Side-chain changes in an antibody Fv against a Pseudomonas DUF1652 protein

The starting design was an antibody Fv modelled with both chains against the helices and loops of its target, a DUF1652 domain-containing protein from Pseudomonas.

Target: MDTMSKSELEAVLSNHLPQCAIVCSVNVDSTLSIEVTSPDKHQFTIANVDRRQYCGEAGTSRLVHEILKEMVMSRQSSNLT

Starting design: VH: QVQLQESGPGLVKPSETLSLTCTVSGFINIYDQYHWVRQAPGKGLEWLGVIWGFGFTNYNTPFTSRLTISVDTSKNQFSLKLSSVTAADTAVYYCARADPLMNAHWGQGTLVTVSS VL: EIVLTQSPDFQSVTPKEKVTITCRASQSVLTNLHWYQQKPDQSPKLLIKHASELQSGIPSRFSGSGSGTDFTLTINSLEAEDAATYYCQQLRSFPMTFGQGTKLEIK

Co-folded model of the target and the binder:
């Protein structure tokens, strides 16, 4: 089973979300935290990402959609304060 | 297959507001980008702005004071309003959709002429 | 704003020859660059996304290459239906921008 490195995942995500800044960091348990800065400077993090669940083209697509979902949800939570 | 269709008046008077609607077959996906692009006769393509299905917008710098892009998910439509038009705004206006994988689909375009 | 400069502006080409169109960005766009073909009275048609990914239904004589600031669209063995205007588009940063276009005609 081949999983992408942190840097490879950053490159793939940056290609699919070209107007965003993507920074991945490795957690103690080997999961990733993906820090996203959207074009309007809104920031959020996808925590505890297990790279094994996002392999291949279909896995990348799922992860991109989860990032986009969080981009929406994190704004709604901020707006409801 | 996703299809897009521009609609609106083909003639607009100077100083008035140009208003166009793009109807999307299927539904407005909150994660997709919905763009307006125009092309003056005999000229190149000019990006006007974008709205995401979730409502965030970004406009090209010369248009920030005159341009509004909006989305109506219940009608599967997104819209352009360009205020204070002049003859320089005469162009073919295209709507376009880009999914999160950056596949793009374009409408057929609609000519808008700004003339007295 | 990232300016895209295409070269040449215009080229008259003999059928079956190789055509090369360049797009230079004023700052790096990584590989976030698309190529479009536009025929008269038609909407633009996406040929290549992300600098080099040929789209479904596009003939294999089209290819794209490059990263950063320098990009190339190549048509190997030009055919008559390839007469059109070609645009590059960057998607790296807002505002999104297009190159000025390259018009190809058949001799």
């Amino acid at each position: 089973m081949d999983t992408m490195s942190k840097s490879e995942l950053e490159a793939v995500l940056s290609n699919h979300l070209p107007q965003c800044a993507i920074v991945c960091s490795v957690n103690v348990d080997s999961t990733l935290s993906i820090e996203v800065t959207s074009p309007d400077k809104h920031q959020f993090t996808i925590a505890n990402v297990d790279r094994r669940q996002y392999c291949g083209e279909a896995g990348t697509s799922r992860l991109v959609h989860e990032i986009l979902k969080e981009m929406v949800m994190s704004r709604q939570s901020s707006n409801l304060t | 297959q996703v299809q897009l269709q521009e609609s609106g008046p083909g003639l607009v008077k100077p100083s008035e507001t140009l208003s166009l609607t793009c109807t999307v077959s299927g539904f407005i996906n909150i994660y997709d980008q919905y763009h307006w692009v125009r092309q003056a006769p005999g000229k190149g393509l000019e990006w006007l702005g974008v709205i995401w299905g979730f409502g965030f917008t970004n406009y090209n710098t010369p248009f920030t004071s005159r341009l509004t892009i909006s989305v109506d998910t219940s009608k599967n439509q997104f819209s352009l309003k360009l205020s204070s038009v002049t003859a320089a705004d005469t162009a073919v206006y295209y709507c376009a959709r880009a999914d999160p994988l950056m596949n793009a689909h374009w409408g057929q375009g609609t000519l808008v002429t700004v003339s007295s | 704003e990232i300016v895209l400069t295409q070269s040449p502006d215009f080229q008259s080409v003999t059928p079956k020859e190789k055509v090369t169109i360049t797009c230079r960005a004023s700052q790096s766009v990584l590989t976030n660059l698309h190529w479009y073909q536009q025929k008269p009275d038609q909407s633009p048609k996406l040929l290549i996304k992300h600098a080099s990914e040929l789209q479904s239904g596009i003939p294999s004589r089209f290819s794209g290459s490059g990263s950063g600031t320098d990009f190339t669209l190549t048509i190997n063995s030009l055919e008559a239906e390839d007469a059109a205007t070609y645009y590059c588009q960057q998607l790296r940063s807002f505002p999104m921008t297009f190159g000025q276009g390259t018009k190809l005609e058949i001799k």

All structures and outcomes here were predicted computationally, and none was checked by experiment. Binder residues carry HC (heavy chain) or LC (light chain) and are numbered sequentially along each chain; residues without a prefix belong to the target.

HC Y31, HC F54 and HC P100 covered the helical surface formed by H65, L68, K69, M71 and V72, while HC F56 rested on D40, HC L101 on H16 and HC M102 on P18. LC T31, LC N32 and LC H50 gathered around N15, and LC L91, LC R92 and LC F94 met the loop residues P18, Q19 and P39. Each trial was built on and compared with the incumbent, the best design up to that point.

1. HC F56→V was predicted to be neutral, so the starting design stayed. Valine still lay against D40, suggesting that a smaller hydrophobic group could stand in for the ring. Elsewhere, HC I30 reached V72, while HC L101 left H16 and LC R92 lost its hydrogen bond to the P18 backbone.

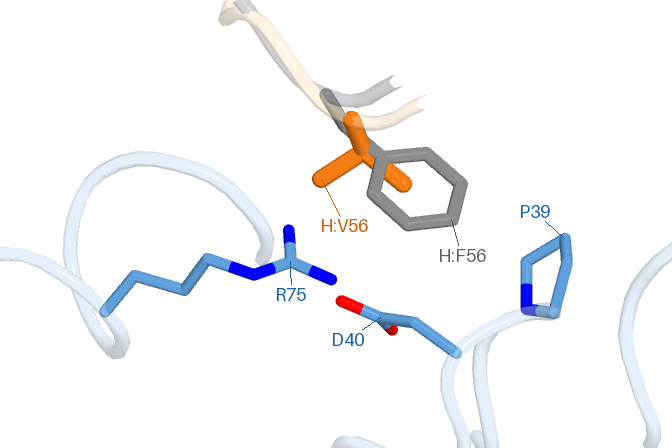
HC F56→V near P39, D40 and R75, with the old side chain gray, the new one orange and target residues blue. Each close-up shows one of several predicted models, with close polar atoms joined by dashes; the text goes by what most predictions agree on, which may be fewer bonds.

2. HC Y31→L, HC L101→I and LC R92→A together were far inferior by the score and were dropped. The original residues had touched the H65 helix, H16 and the P18 backbone, respectively. The variant could not be placed reliably, leaving no new contacts to interpret and no single change to blame.

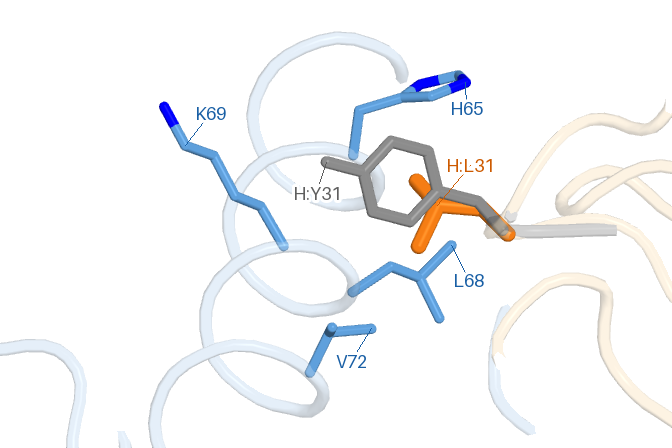
HC Y31→L, overlaid on the earlier design's pose, with H65, L68, K69 and V72.

3. HC P100→I was predicted to be beneficial and gave a new incumbent. Like proline, isoleucine at this CDR-H3 position sat against H65 and L68. HC F54 left M71, but HC Q33 gained a hydrogen bond to Q19, LC N32 gained one to the S14 backbone, and LC L91 met P18. Replacing the rigid ring with a larger aliphatic group may have let both chains settle more closely.

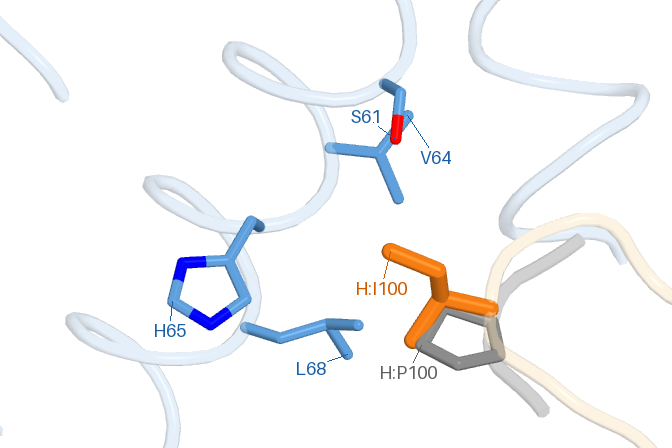
HC P100→I beside S61, V64, H65 and L68.

4. Pairing HC F54→L with HC F56→N was predicted to be deleterious, and the incumbent stood. Leucine kept the contact with V72, but asparagine only grazed R75, where phenylalanine had covered P39, D40 and R75. The loss of nonpolar surface from CDR-H2 was a plausible cause, although neither change was tested alone.

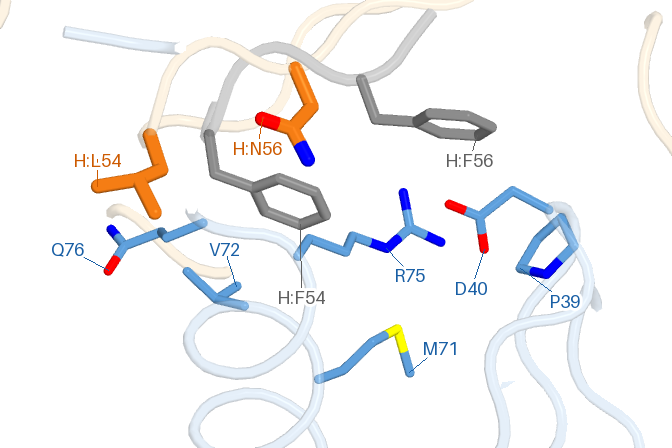
HC F54→L and HC F56→N with P39, D40, M71, V72 and R75.

5. HC I100→M came out about level by the score, so isoleucine was retained. Methionine preserved the packing against H65 and L68 and added a hydrogen bond from its backbone to H16. The site appeared to accept either hydrophobic shape, and the extra bond brought no evident advantage.

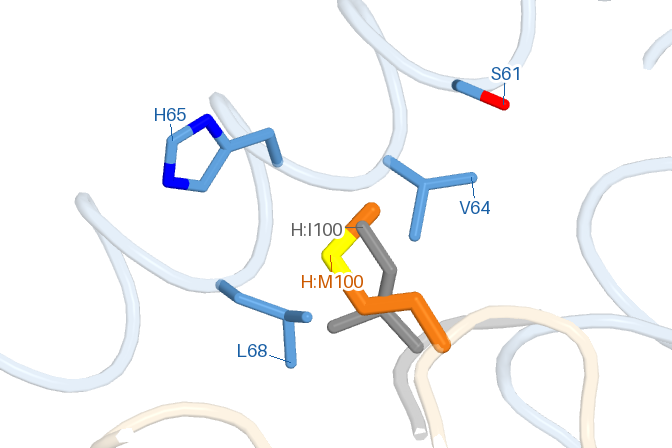
HC I100→M beside S61, V64, H65 and L68.

6. HC Y31→Q with LC H50→T was predicted to be strongly deleterious and was discarded. Tyrosine had spanned H65, L68, K69 and V72, whereas glutamine reached only L68. Threonine lost histidine's contact with N15, and light-chain hydrogen bonds to the S14 and C20 backbones also disappeared. Removing both rings probably thinned the packing in separate patches at once.

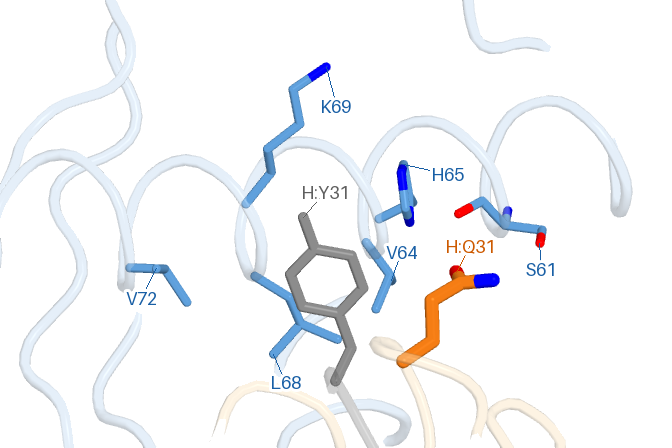
HC Y31→Q and the target helix around H65, L68, K69 and V72.

7. The variant carrying LC N32→P and LC R92→H was inferior by the score and was set aside. Asparagine had hydrogen-bonded to N15 and the S14 backbone while leaning on P18; proline, which has no hydrogen-bond donor, merely brushed them. Histidine traded arginine's bonds to the P18 and C20 backbone for a main-chain bond with Q19. That bond and a new one from LC H50 to the N15 backbone apparently failed to compensate.

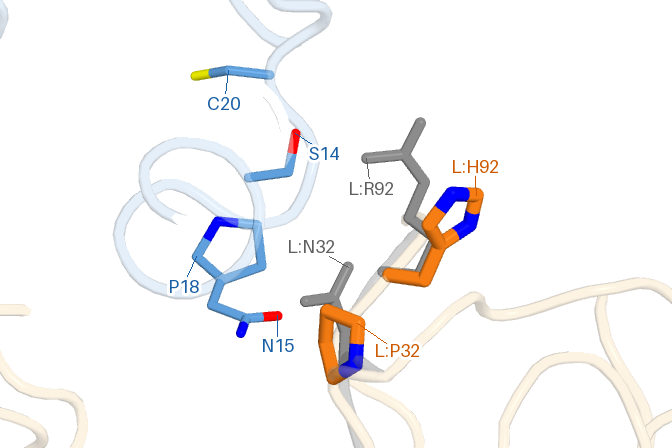
LC N32→P and LC R92→H with S14, N15, P18 and C20.

8. HC T57→I plus LC E53→T was superior by the score, and both changes were carried forward. Neither position made steady contact with the target before or after, so direct contacts did not explain the gain. HC W52 newly touched M71 and HC F54 reached R75, which could reflect an indirect adjustment of CDR-H2.

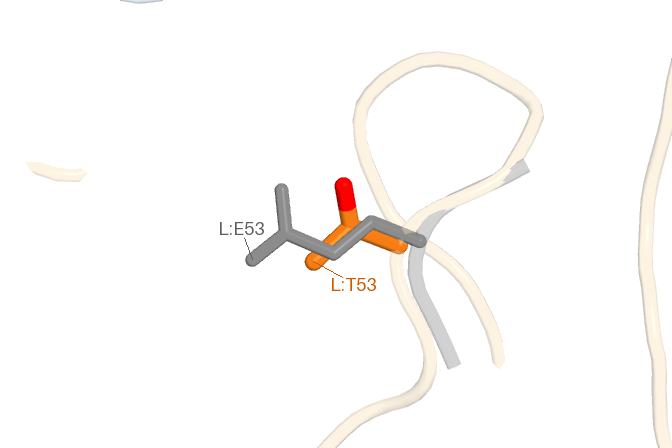
LC E53→T, with no target residue near enough to be drawn.

9. HC N29→D, HC F54→V and LC M96→E were jointly predicted to be beneficial, and all entered the incumbent. Where phenylalanine had rested on V72 and R75, valine fitted against L68, M71 and V72, its backbone hydrogen-bonding to R75. Glutamate turned methionine's glancing contact with Q19 into a hydrogen bond, as suits a carboxylate facing an amide. HC D29 stayed off the target, and HC Y31 left V72. Both the helix packing and the polar pairing may have helped, but their shares were not separated.

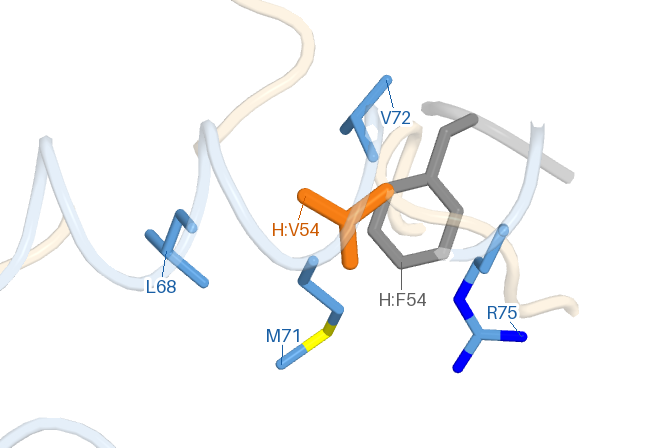
HC F54→V beside L68, M71, V72 and R75.

10. Combining HC V54→E, HC I100→L and LC N32→E was predicted to be strongly deleterious, and none was kept. No dependable pose emerged. One glutamate replaced a valine facing L68, M71 and V72, and the other replaced an asparagine bonded to S14 and N15, so burying charge may have been costly. The effect of leucine, where isoleucine had touched V64, H65 and L68, remained unknown.

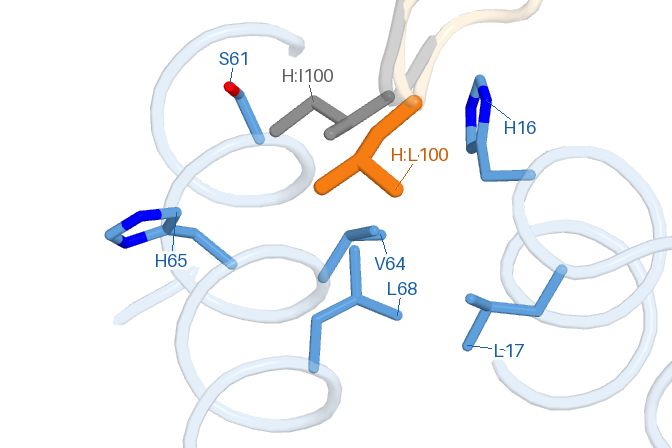
HC I100→L, overlaid on the earlier design's pose, with H16, S61, V64, H65 and L68.

11. With HC Y31→L, HC W52→Q and LC F94→Y, the design was inferior by the score, leaving the incumbent in place. Leucine kept the old helix contacts and added V72, and the new tyrosine added a hydrogen bond to Q19. Glutamine, however, exchanged tryptophan's packing against P39 and L68 for a bond to R75, and HC V54 came away from L68, M71 and V72. The lost hydrophobic contact seemed to outweigh the polar gains.

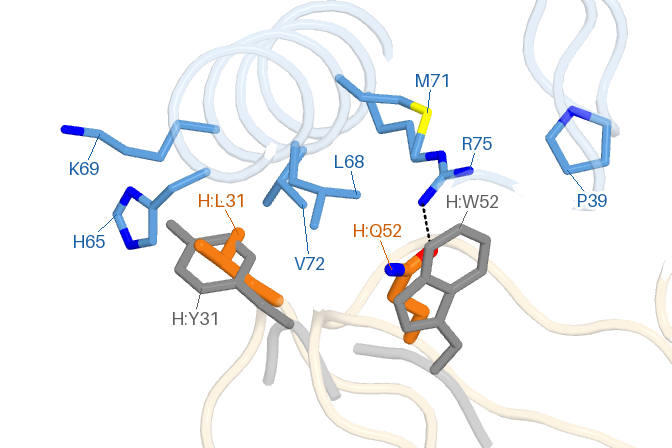
HC Y31→L and HC W52→Q with P39, H65, L68, V72 and R75.

12. LC Q55→L was predicted to be deleterious and was not adopted. Neither side chain at this CDR-L2 position engaged the target steadily. HC I100 gained S61, but HC W52 and HC V54 both left L68, and HC Q33 lost its bond to Q19. The effect was presumably indirect, by a route the contacts did not reveal.

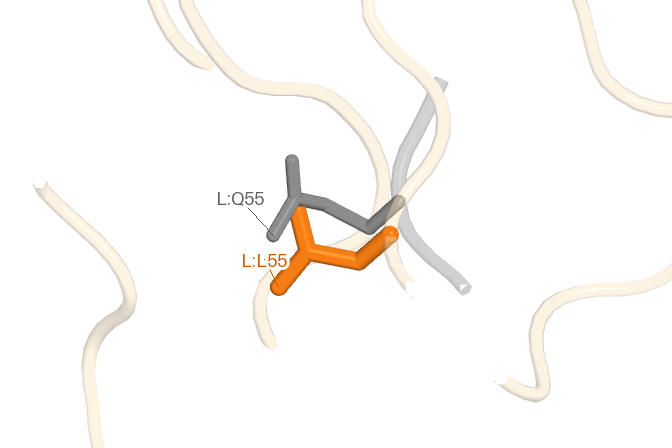
LC Q55→L, with no target residue within drawing distance.

13. LC T31→H, LC H50→L and LC R92→Y gave a design far inferior by the score, and the incumbent remained. Threonine had hydrogen-bonded to N15, histidine had lain against it, and arginine had bonded to the P18 and C20 backbone. Disturbing this polar network was a possible cause, but the variant's placement was too uncertain to tell.

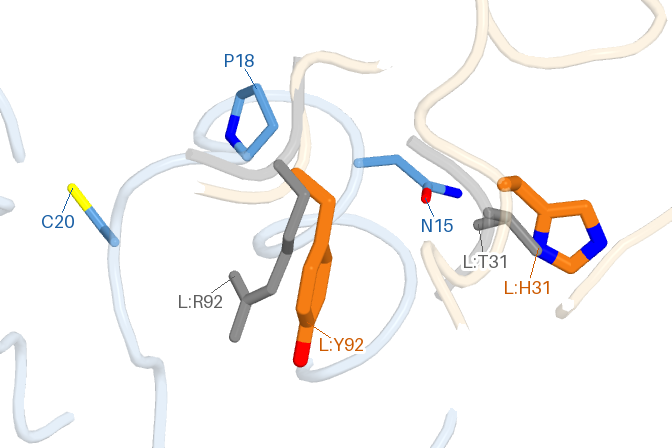
LC R92→Y and LC T31→H, overlaid on the earlier design's pose, with N15, P18 and C20.

14. HC V54→Y together with HC F56→R was predicted to be deleterious, so neither was retained. Arginine kept the contacts with P39 and D40 and formed a salt bridge to the latter. Tyrosine touched V72 and hydrogen-bonded to R75 but lacked valine's contacts with L68 and M71, and HC Q33 lost its bond to Q19. A surface salt bridge, competing with water, may have been worth less than what was lost.

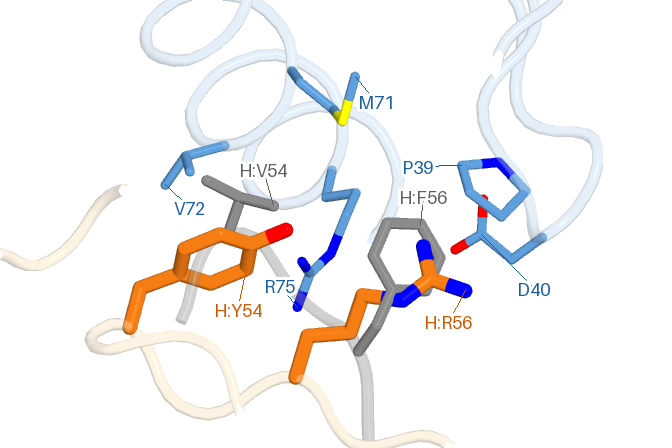
HC V54→Y and HC F56→R near P39, D40, M71, V72 and R75, with the old binder overlaid on the new pose.

15. HC G55→E and HC F56→E were far inferior by the score as a pair and were rejected. HC E55 only skimmed R75, as glycine had, while HC E56 gave up the packing against P39 and D40. Negative charge near D40 was probably unfavorable, and losing glycine may also have strained the loop.

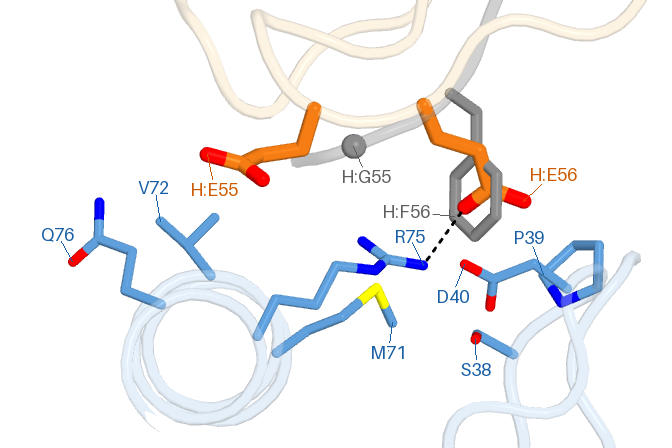
HC G55→E and HC F56→E with P39, D40, M71, V72 and R75.

16. On its own, LC L91→W was predicted to be strongly deleterious, so leucine stayed. Tryptophan preserved both the contact with P18 and the backbone hydrogen bond to Q19. Although HC W52 gained C20, HC L101 and HC M102 left H16, and HC Q33 lost Q19. The bulky ring in CDR-L3 may have crowded the neighboring heavy-chain loops.

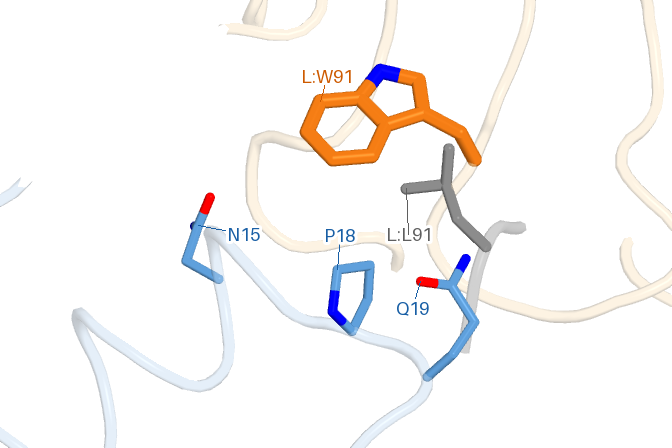
LC L91→W beside N15, P18 and Q19.

17. The set HC Y31→L, LC L91→I and LC F94→Y was far inferior by the score and was not carried forward. Locally, HC L31 lost K69, while both light-chain replacements kept their predecessors' contacts. Elsewhere, HC Q33 lost Q19, HC L101 lost S61 and LC N32 lost S14. Small differences in shape may have added up, though the contacts only partly explained so large a drop.

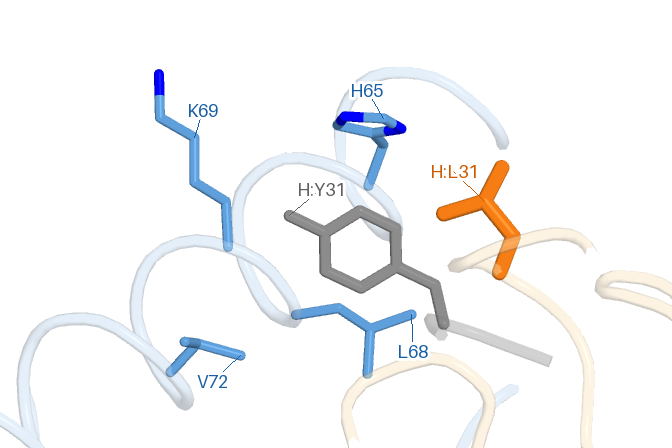
HC Y31→L beside H65, L68, K69 and V72.

18. HC Q33→L, LC T31→L and LC H50→L were together predicted to be strongly deleterious, and the incumbent held. Leucine side chains cannot hydrogen-bond: HC L33 lost Q19, LC L31 simply rested on N15, and LC L50 scarcely reached it. CDR-H3 also lost contacts with L68 and H16. Despite new bonds to the S14 and N15 backbone elsewhere, the target's amides appeared to need polar partners.

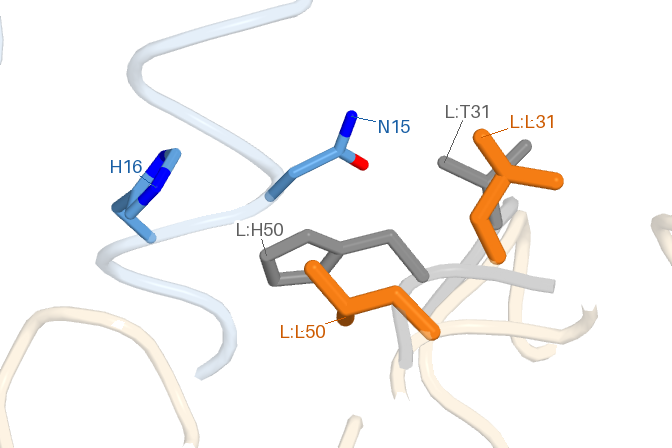
LC H50→L and LC T31→L with N15 and H16.

The best design overall was the one from trial 9, carrying HC N29→D, HC F54→V, HC T57→I, HC P100→I, LC E53→T and LC M96→E. It was far superior to the start by the score, and its interface was predicted with moderate confidence.

Final design: VH: QVQLQESGPGLVKPSETLSLTCTVSGFIDIYDQYHWVRQAPGKGLEWLGVIWGVGFINYNTPFTSRLTISVDTSKNQFSLKLSSVTAADTAVYYCARADILMNAHWGQGTLVTVSS VL: EIVLTQSPDFQSVTPKEKVTITCRASQSVLTNLHWYQQKPDQSPKLLIKHASTLQSGIPSRFSGSGSGTDFTLTINSLEAEDAATYYCQQLRSFPETFGQGTKLEIK

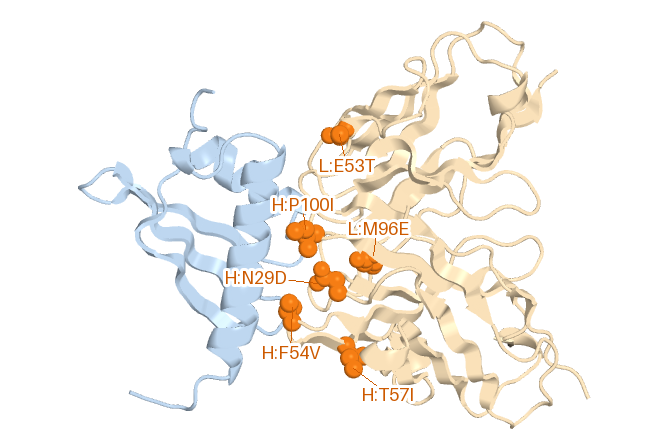
The whole final complex, with the target pale blue, the binder pale orange and side chains that differ from the start as orange spheres.

The predictions favored hydrophobic cover for the target helix from V64 to V72. Isoleucine at HC 100 was the only gain traced to a single change, and methionine did about as well. The favored design also had compact valine at HC 54 and aromatic rings at HC 31 and HC 52, although these positions were only varied in combinations. Beside D40, HC 56 accepted phenylalanine or valine, while every variant with a polar or charged residue there fared worse.

From S14 to C20, the predictions favored hydrogen-bonding partners: LC T31 and LC N32 for N15, with LC H50 packed alongside; HC Q33 and LC E96 for Q19; and LC R92 for the loop backbone. HC L101, HC M102, LC L91 and LC F94 supplied the nonpolar packing around H16, P18 and P39.

They argued against tryptophan at LC 91, leucine at LC 55, and combinations that put glutamate at HC 54 to 56 or stripped N15 and Q19 of polar partners. Variants that gained a hydrogen bond or salt bridge while giving up packing around L68 and M71 were predicted to be worse overall.